# Tuning a minibinder against a penicillin-binding protein transpeptidase domain

The target is a penicillin-binding protein transpeptidase domain-containing protein from a Gemmatimonadota bacterium. Our binder is a 75-residue miniprotein.

Target sequence: MLRVEDRQGNILWQPAIRREPVMDPEHTWLMVDMMKDVIQRGTAFTAVWKAGFTLPAAGKTGTTDDYTDAWFIGYTPELVTGVWVGYDIPQRILEHNAGGGKIVAPAWTAFMRDVYDRRPRPPDWVRPDSLITREVDWSNGYLATPFCPQEVRHWDWFYPGTEPSQACPVHAPFGIGVSP

Starting binder: RRMSVRVRIRPNEDRTIEVDDDDDDDDDDSPRLIVIVIVIDPDGDITTIIVSAPRGRSIKDLLEALKKVARLFFR

The two are predicted to dock like this:
């Protein structure tokens, strides 16, 4: 029931759309940022990003242990879309060595491209100003130094108080290679 | 290769769209290939699309059916 009217058609009551936050904005943005990696660098890169869906999007793949079900849940700032594939009687849907993302993520991409074919590009998620960025050596999680190789140096975002405080001990002026 | 589209919209409920391949013989023993797509919009409204076909159908064929639904319902 979407509204109440009197006998003359006047609106007496209409429900308001209500949204209640479940998670603070900082943790939400950090979670989304991590799930963007699934599409931009991870298990869905080939099926989504490289296939041409480069709108702001994040997601997660899934496959059951017996390979009878596969799913991909992906979302933009506007839409959450889950895709599931299986048989109505459980049986294996995957050949040997095939991940669930190989089957389901291309389906998600094809569907979402058609949805967004006539829709404007959604704006990206807004990063809270309270988050802290640091350049990190991704091989160990310490602060990057000028001696860290470029391929391991990346900027990450952190909830305040969780950022690394120690410089990388491996790539120092006199240190090269492996920690003990 | 004939796909039928069945749309079910329930009053005061989320929309469910069913796509069935109903042209097969009366052989009900074979497992059916199922694709389910669930879309949640910003208002919290849920659209569910269920595509069902005999085992011989490829996922690619089911994707073509999904594209037709997207054009009709998510323009």

The site combines a target strand, Leu79 to Tyr87, with a neighbouring helix bearing Ala107, Phe111 and Asp114, plus flanking loops. The binder pairs its third strand with the target's strand and lays its helix against the target's helix. Every structure and binding outcome here is a computer prediction, not a measurement.

Each mutant is built on the working design, the best so far, and compared with it. Mutations always refer to the binder.

## Mutant 1

If R32L, I36V and P42E go ahead, the working design is predicted to be matched, so it stays. Loop residue 32 still hydrogen-bonds to target Asp88 through its backbone, and strand residue 36 still pairs with Trp84. The pose shifts, and Glu42 trades a hydrogen bond to target Arg19 for a backbone bond to Glu78, at the price of bringing like charges together.

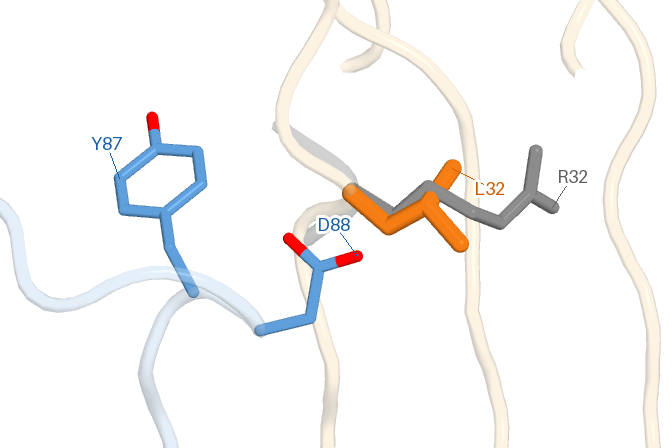
R32L beside target Tyr87 and Asp88, with the old side chain gray, the new one orange and target residues blue. Each close-up shows one of several predicted models, with close polar atoms joined by dashes; the text counts only contacts that most of the models share.

## Mutant 2

With R32W, I40V, L63D and R71E, the modelled complex seems far more loosely bound. Positions 32 and 40 keep their backbone bonds, but the binder helix suffers as the pose shifts. Asp63 abandons target Ala107, Glu71 loses its slight touch on Asp114, and the contacts from Ile59 to Val85 and Phe74 to Phe111 disappear. Carboxylates probably suit neither a greasy patch nor an acidic neighbour.

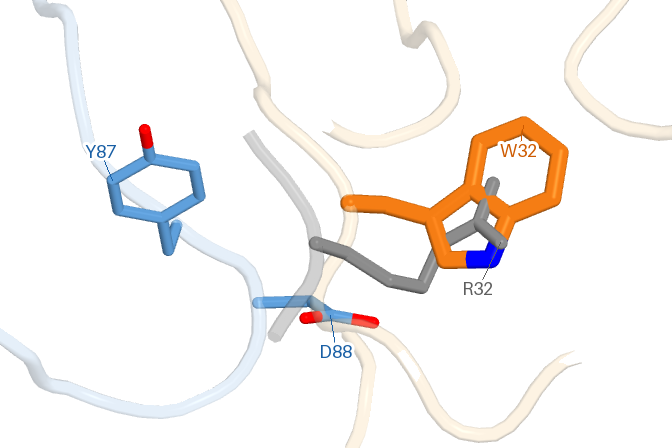
R32W beside target Tyr87 and Asp88.

## Mutant 3

One would expect the R32H, L33M, R55W and I59Y mutant to bind about as tightly as the working design. His32 keeps the backbone bonds to target Asp88, while Met33 and Trp55 still lean on Tyr87. In the helix, Tyr59 leaves target Val85 but hydrogen-bonds to the Ile103 backbone, and Arg71 gains a salt bridge with Asp114. These exchanges bring no net benefit.

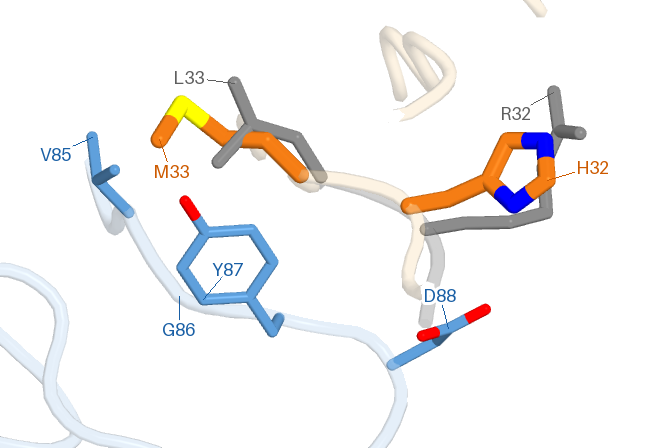
R32H and L33M with target Val85, Gly86, Tyr87 and Asp88.

## Mutant 4

The L33Q, I38A and A70P mutant looks, in the model, like neither a better nor a worse binder. Gln33 still rests against target Tyr87. Ala38 keeps its main-chain bond to Gly82, which needs no large side chain. In the helix, Pro70 adds a contact with target Asp114, while Phe74 loses Phe111.

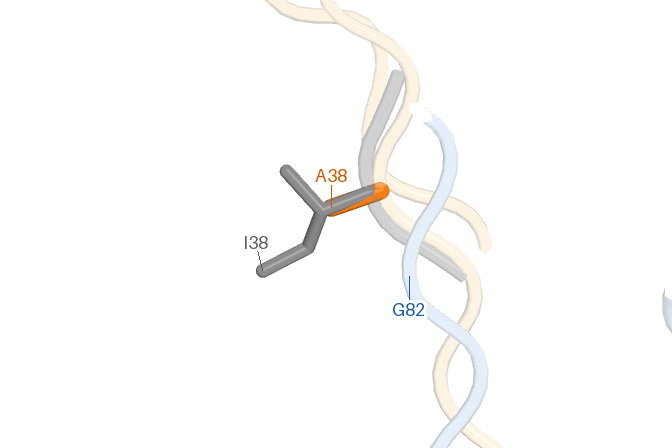
I38A opposite target Gly82.

## Mutant 5

If the binder takes R32Y, I34T, I36V and I40F, it is predicted to bind less strongly. Backbone pairing survives, and new contacts even link Phe40 to target Val80 and Arg71 to Asp114. However, the pose shifts, Thr34 loses isoleucine's contact with Asp88, and Pro42 leaves Glu78. The smaller residues at 34 and 36 may together cover target Trp84 less well, though no single mutation is isolated.

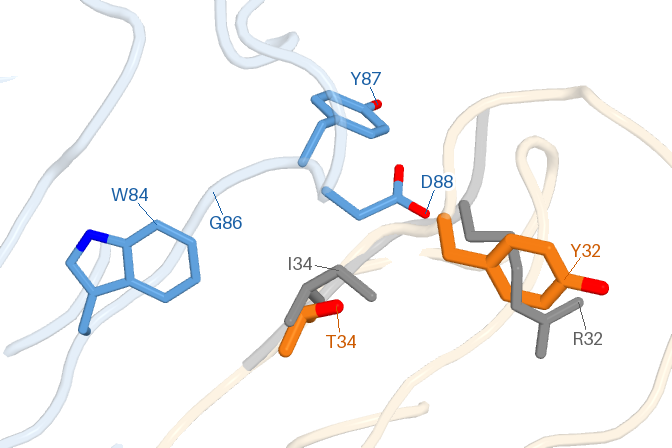
R32Y and I34T with target Trp84, Gly86, Tyr87 and Asp88.

## Mutant 6

If L33V, V37Q, I38P and I49V go ahead, the working design is predicted to remain the better binder by far. The mutant finds no reliable placement, so we must reason from the old contacts. Proline at 38 lacks the amide hydrogen used in strand pairing, and glutamine puts a polar group where Val37 met target Val83 and Phe111. Either could be damaging.

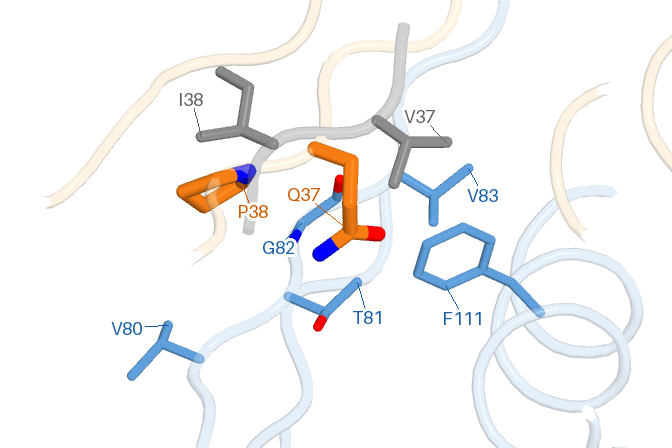
V37Q and I38P, laid onto the earlier pose, with target Val80 to Val83 and Phe111.

## Mutant 7

With I40M, K67E and R71Y, the predicted complex seems just as tightly bound. Met40 preserves the backbone bond to target Val80. On the helix, Glu67 only grazes target Ala110 and Asp114, and Tyr71 settles against Arg118. Both original basic residues merely brushed Asp114, so there is apparently little to lose.

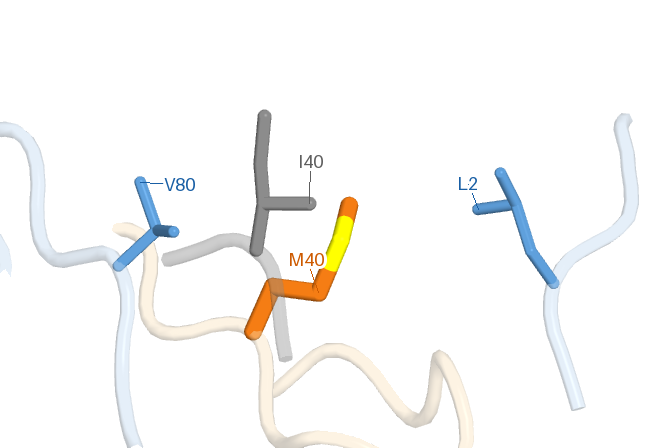
I40M near target Leu2 and Val80.

## Mutant 8

One would expect the D43K, I49Y and L66N mutant to bind more weakly. Reversing the charge at loop position 43 removes the salt bridge with target Arg19, and the pose shifts. Tyr49, on the fourth strand, still meets target Phe111, and Asn66 skims that ring as leucine did. The lost bridge is the visible cost, but a polar residue beside Phe111 may also hurt.

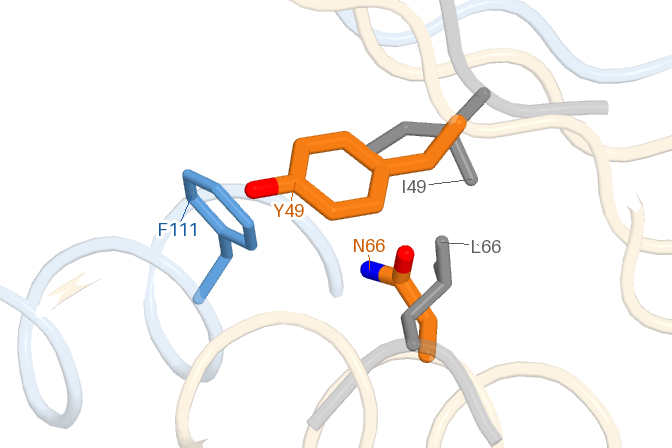
I49Y and L66N around target Phe111.

## Mutant 9

The V35N, I36M, V37A and A70V mutant looks like a far worse binder in the prediction, with no dependable pose. Three consecutive β-branched residues, which favor strand geometry, are replaced at once. Asn35 also brings polarity to the contact with target Val85, and Ala37 offers less surface to Val83 and Phe111. Val70 might crowd Phe111 as well.

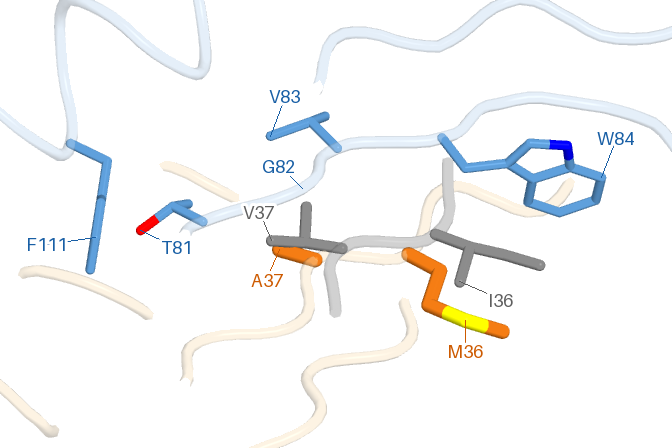
I36M and V37A with target Thr81 to Trp84 and Phe111.

## Mutant 10

If the binder takes T16E, L63F, K68R and V69A, it is expected to bind just as strongly. Positions 16, 68 and 69 make no lasting target contact before or after. The pose shifts, but Phe63 takes over leucine's contact with target Ala107, so this helix position appears to have room for a somewhat larger hydrophobe.

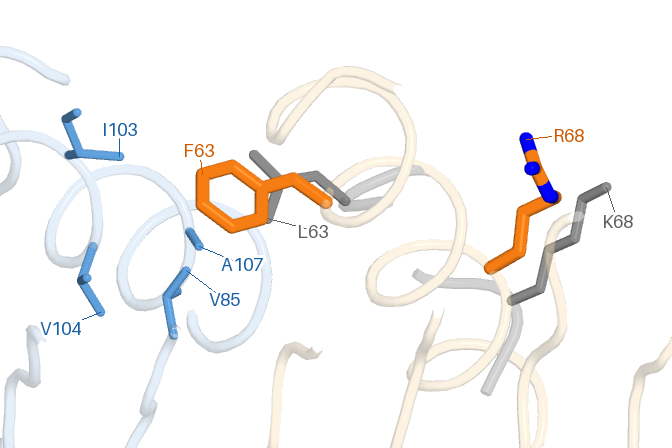
L63F and K68R with target Val85, Ile103, Val104 and Ala107.

## Mutant 11

If R32V, L33A, V37E and R55K go ahead, the working design is predicted to stay far ahead, and the mutant cannot be placed reliably. Positions 32, 33 and 55 have tolerated other replacements, although Ala33 may offer target Tyr87 too little. The likelier problem is Glu37, which would bury a charge against target Val83 and Phe111.

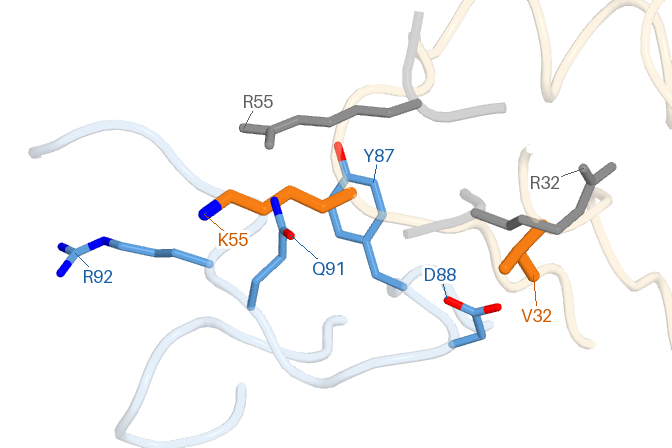
R32V and R55K, laid onto the earlier pose, with target Tyr87, Asp88, Gln91 and Arg92.

## Mutant 12

With T16E, P42E, R55S and K67R, the modelled complex seems more tightly bound, and this becomes the working design. Arg67 now lies against target Ala110 and forms a salt bridge with Asp114, as does Arg71. Glu42 adds a backbone bond to target Glu78, despite their like charges, and keeps the bond to Arg19. Ser55 still touches Tyr87, while Glu16 makes no steady contact.

T16E and P42E have each appeared in neutral mutants, which makes the stronger engagement of Asp114 an attractive explanation. Arg71 also made that bridge in mutants 3 and 5 without a gain, however, so the combination may matter.

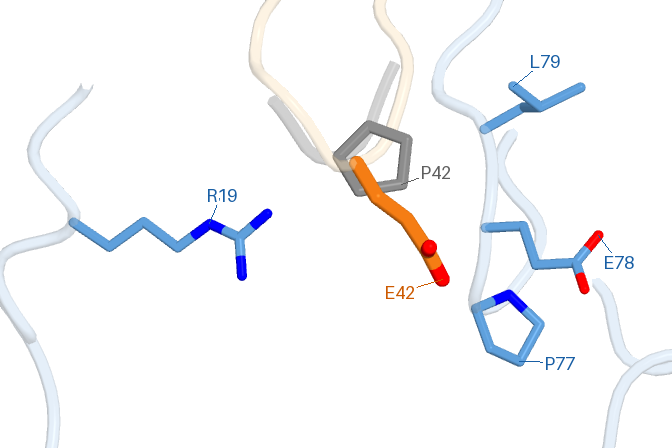
P42E with target Arg19, Pro77, Glu78 and Leu79.

## Mutant 13

One would expect the V7I, V35T and L66M mutant to bind far more weakly than the new working design. No trustworthy pose emerges. Val7 had no steady target contact, and methionine preserves the hydrophobic character of position 66 beside target Phe111. Threonine keeps valine's shape but presents a hydroxyl to target Val85, making this the second polar replacement at 35 to accompany a lost pose.

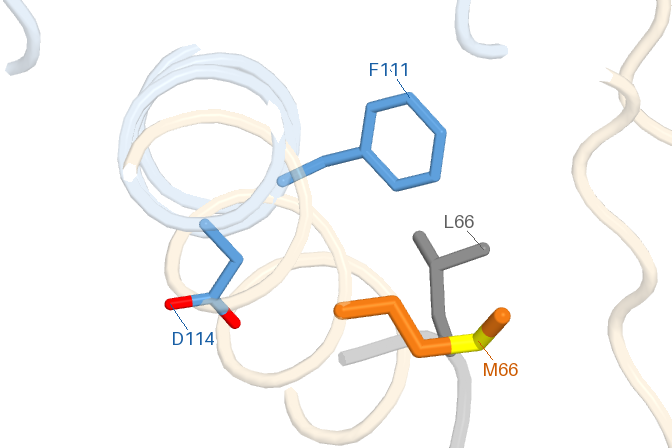
L66M, laid onto the earlier pose, with target Phe111 and Asp114.

## Mutant 14

The I17V, L66M, V69A and F73Y mutant looks like a better binder in the model, and all four mutations are carried forward. Only Met66 steadily touches the target, at Phe111 as before. Elsewhere, Val39 and Phe74 reach target Leu79, and Phe74 gains a backbone hydrogen bond to Arg118, while Val35, Ile49 and Arg71 lose some packing.

The effect may be indirect, through how the binder helix settles against its own sheet. L66M is evidently tolerable here, which strengthens the suspicion against V35T.

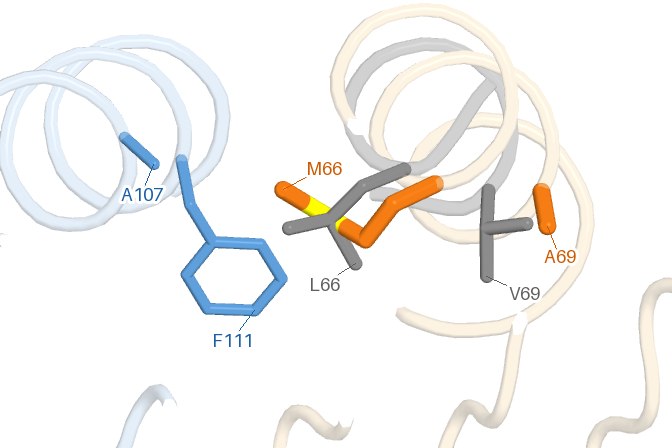
L66M and V69A with target Ala107 and Phe111.

## Mutant 15

If the binder takes V39L, S55N, L63P and F74Y, it is predicted to bind less strongly. Leu39 loses target Thr81, Asn55 leaves Tyr87, and Pro63 gives up Ala107. Tyr74 hydrogen-bonds to the Val115 backbone but drops Leu79 and Phe111. Arg67's salt bridge with Asp114 also goes, and a few new hydrophobic contacts do not compensate. Proline may be distorting the binder helix.

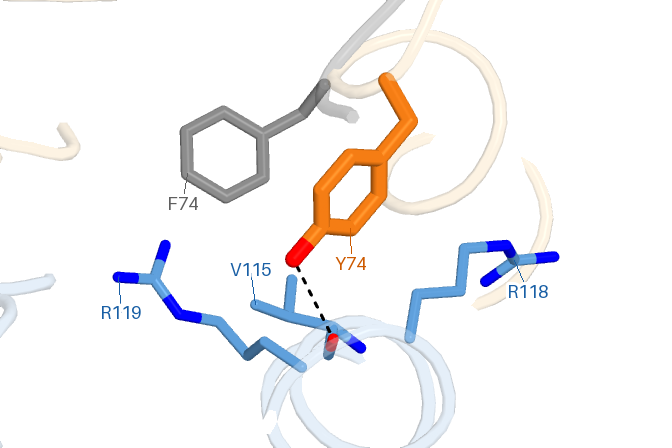
F74Y, with the old binder laid onto the new pose, beside target Val115, Arg118 and Arg119.

## Mutant 16

If A53M, S55P and F74L go ahead, the working design is predicted to be outperformed, so this mutant replaces it. Neither Met53 nor Pro55 steadily contacts the target, and Leu74 lies against Val115 and Arg118, giving up Leu79 and Phe111. The pose shifts: Leu33 gains target Val85, Ile49 regains Phe111, and Leu63 moves from Ala107 to Pro106, while Ile59 and Arg67 shed contacts. These trades do not clearly explain the gain, though proline might stiffen the loop before the helix.

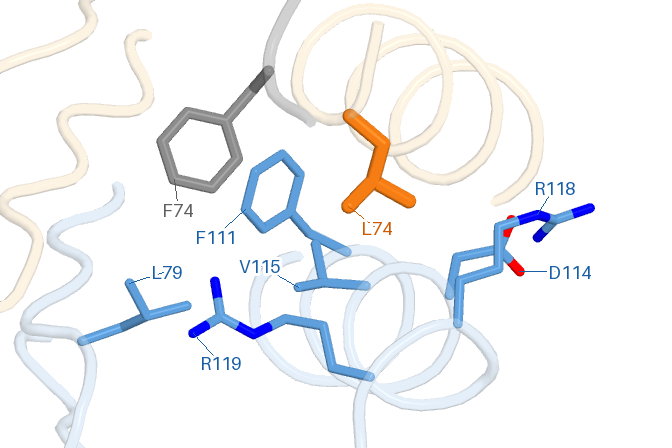
F74L with target Leu79, Phe111, Asp114, Val115, Arg118 and Arg119.

## Mutant 17

With V37W, V39Y and L63W, the computed complex seems far more loosely bound, and has no dependable pose. Large rings replace the valines facing target Val83 and Phe111 and the leucine facing Pro106 and Ala110. They probably overfill the interface, so hydrophobicity alone appears insufficient.

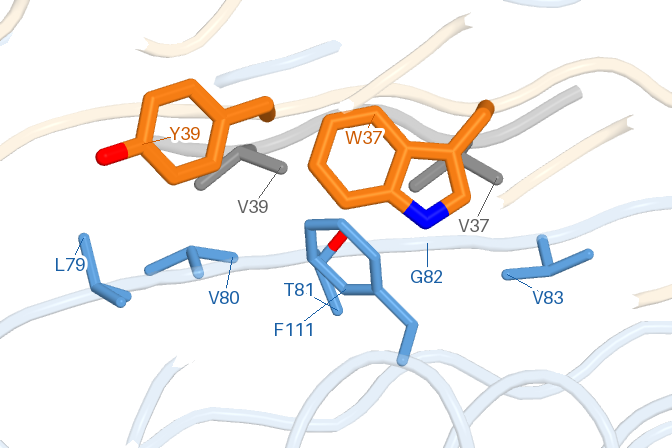
V37W and V39Y with target Leu79 to Val83 and Phe111.

## Mutant 18

One would expect the R32H, V37H and T48V mutant to bind more weakly. His32 retains the backbone bonds to target Asp88 and was tolerated in mutant 3, while position 48 has no steady target contact. That points to His37. It keeps target Val83 and Phe111 and even reaches Trp108, but burying a polar ring probably costs more than the added contacts return.

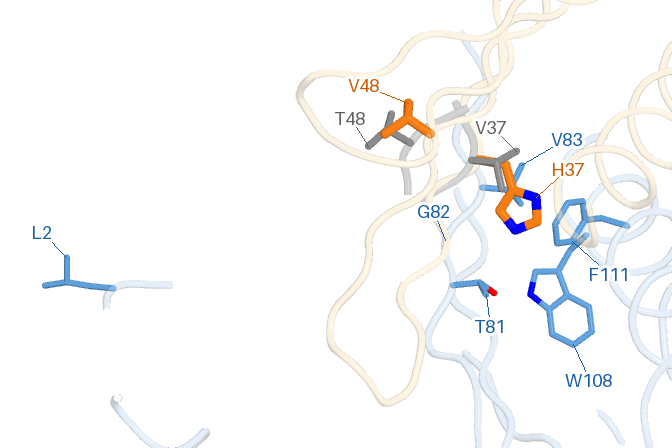
V37H and T48V with target Leu2, Thr81, Gly82, Val83, Trp108 and Phe111.

## The final design

Mutant 16 is the best overall, with a confidently modelled interface and far better predicted binding than the start. It carries T16E, I17V, P42E, A53M, S55P, L66M, K67R, V69A, F73Y and F74L.

Final binder: RRMSVRVRIRPNEDREVEVDDDDDDDDDDSPRLIVIVIVIDEDGDITTIIVSMPPGRSIKDLLEAMRKAARLYLR

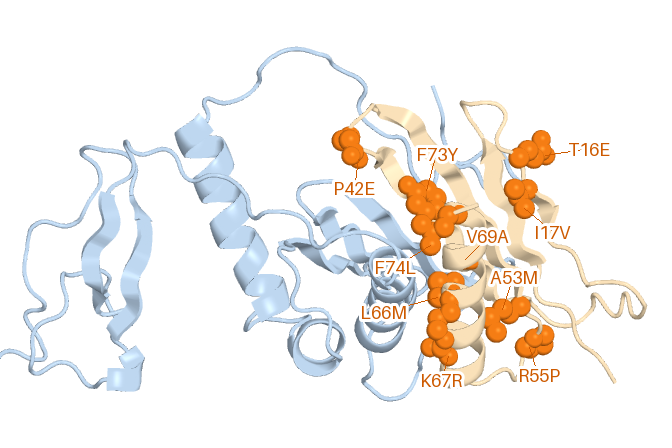
The final complex, with the target pale blue, the binder pale orange and side chains that differ from the start as orange spheres.

## What this target wants

The predictions favor an unbroken binder strand, with positions 32, 34, 36, 38, 40 and 42 pairing through their backbones with target Asp88, Gly86, Trp84, Gly82, Val80 and Glu78. Several of these side chains can vary, especially at 32, but proline within the strand is best avoided.

The intervening positions appear more demanding. The predictions favor valine at 35, 37 and 39, facing target Val85, Val83 and Phe111. Every mutant that changes one of them fares worse, whether the replacement is polar, smaller or bulkier, though always alongside other mutations.

On the helix, the models favor moderate hydrophobes at 63, 66 and 74, covering the target from Pro106 to Val115, with Ala69, Ala70 and Tyr73 joining strand residue Ile49 around Phe111. Aspartate, proline and tryptophan at 63 all accompany losses.

Charge fits best at the rim. The final model has arginines at 67 and 71 beside target Asp114, and Glu42 in a salt bridge with Arg119. The predictions also lean toward keeping position 43 acidic, and toward keeping polar groups out of the hydrophobic centre.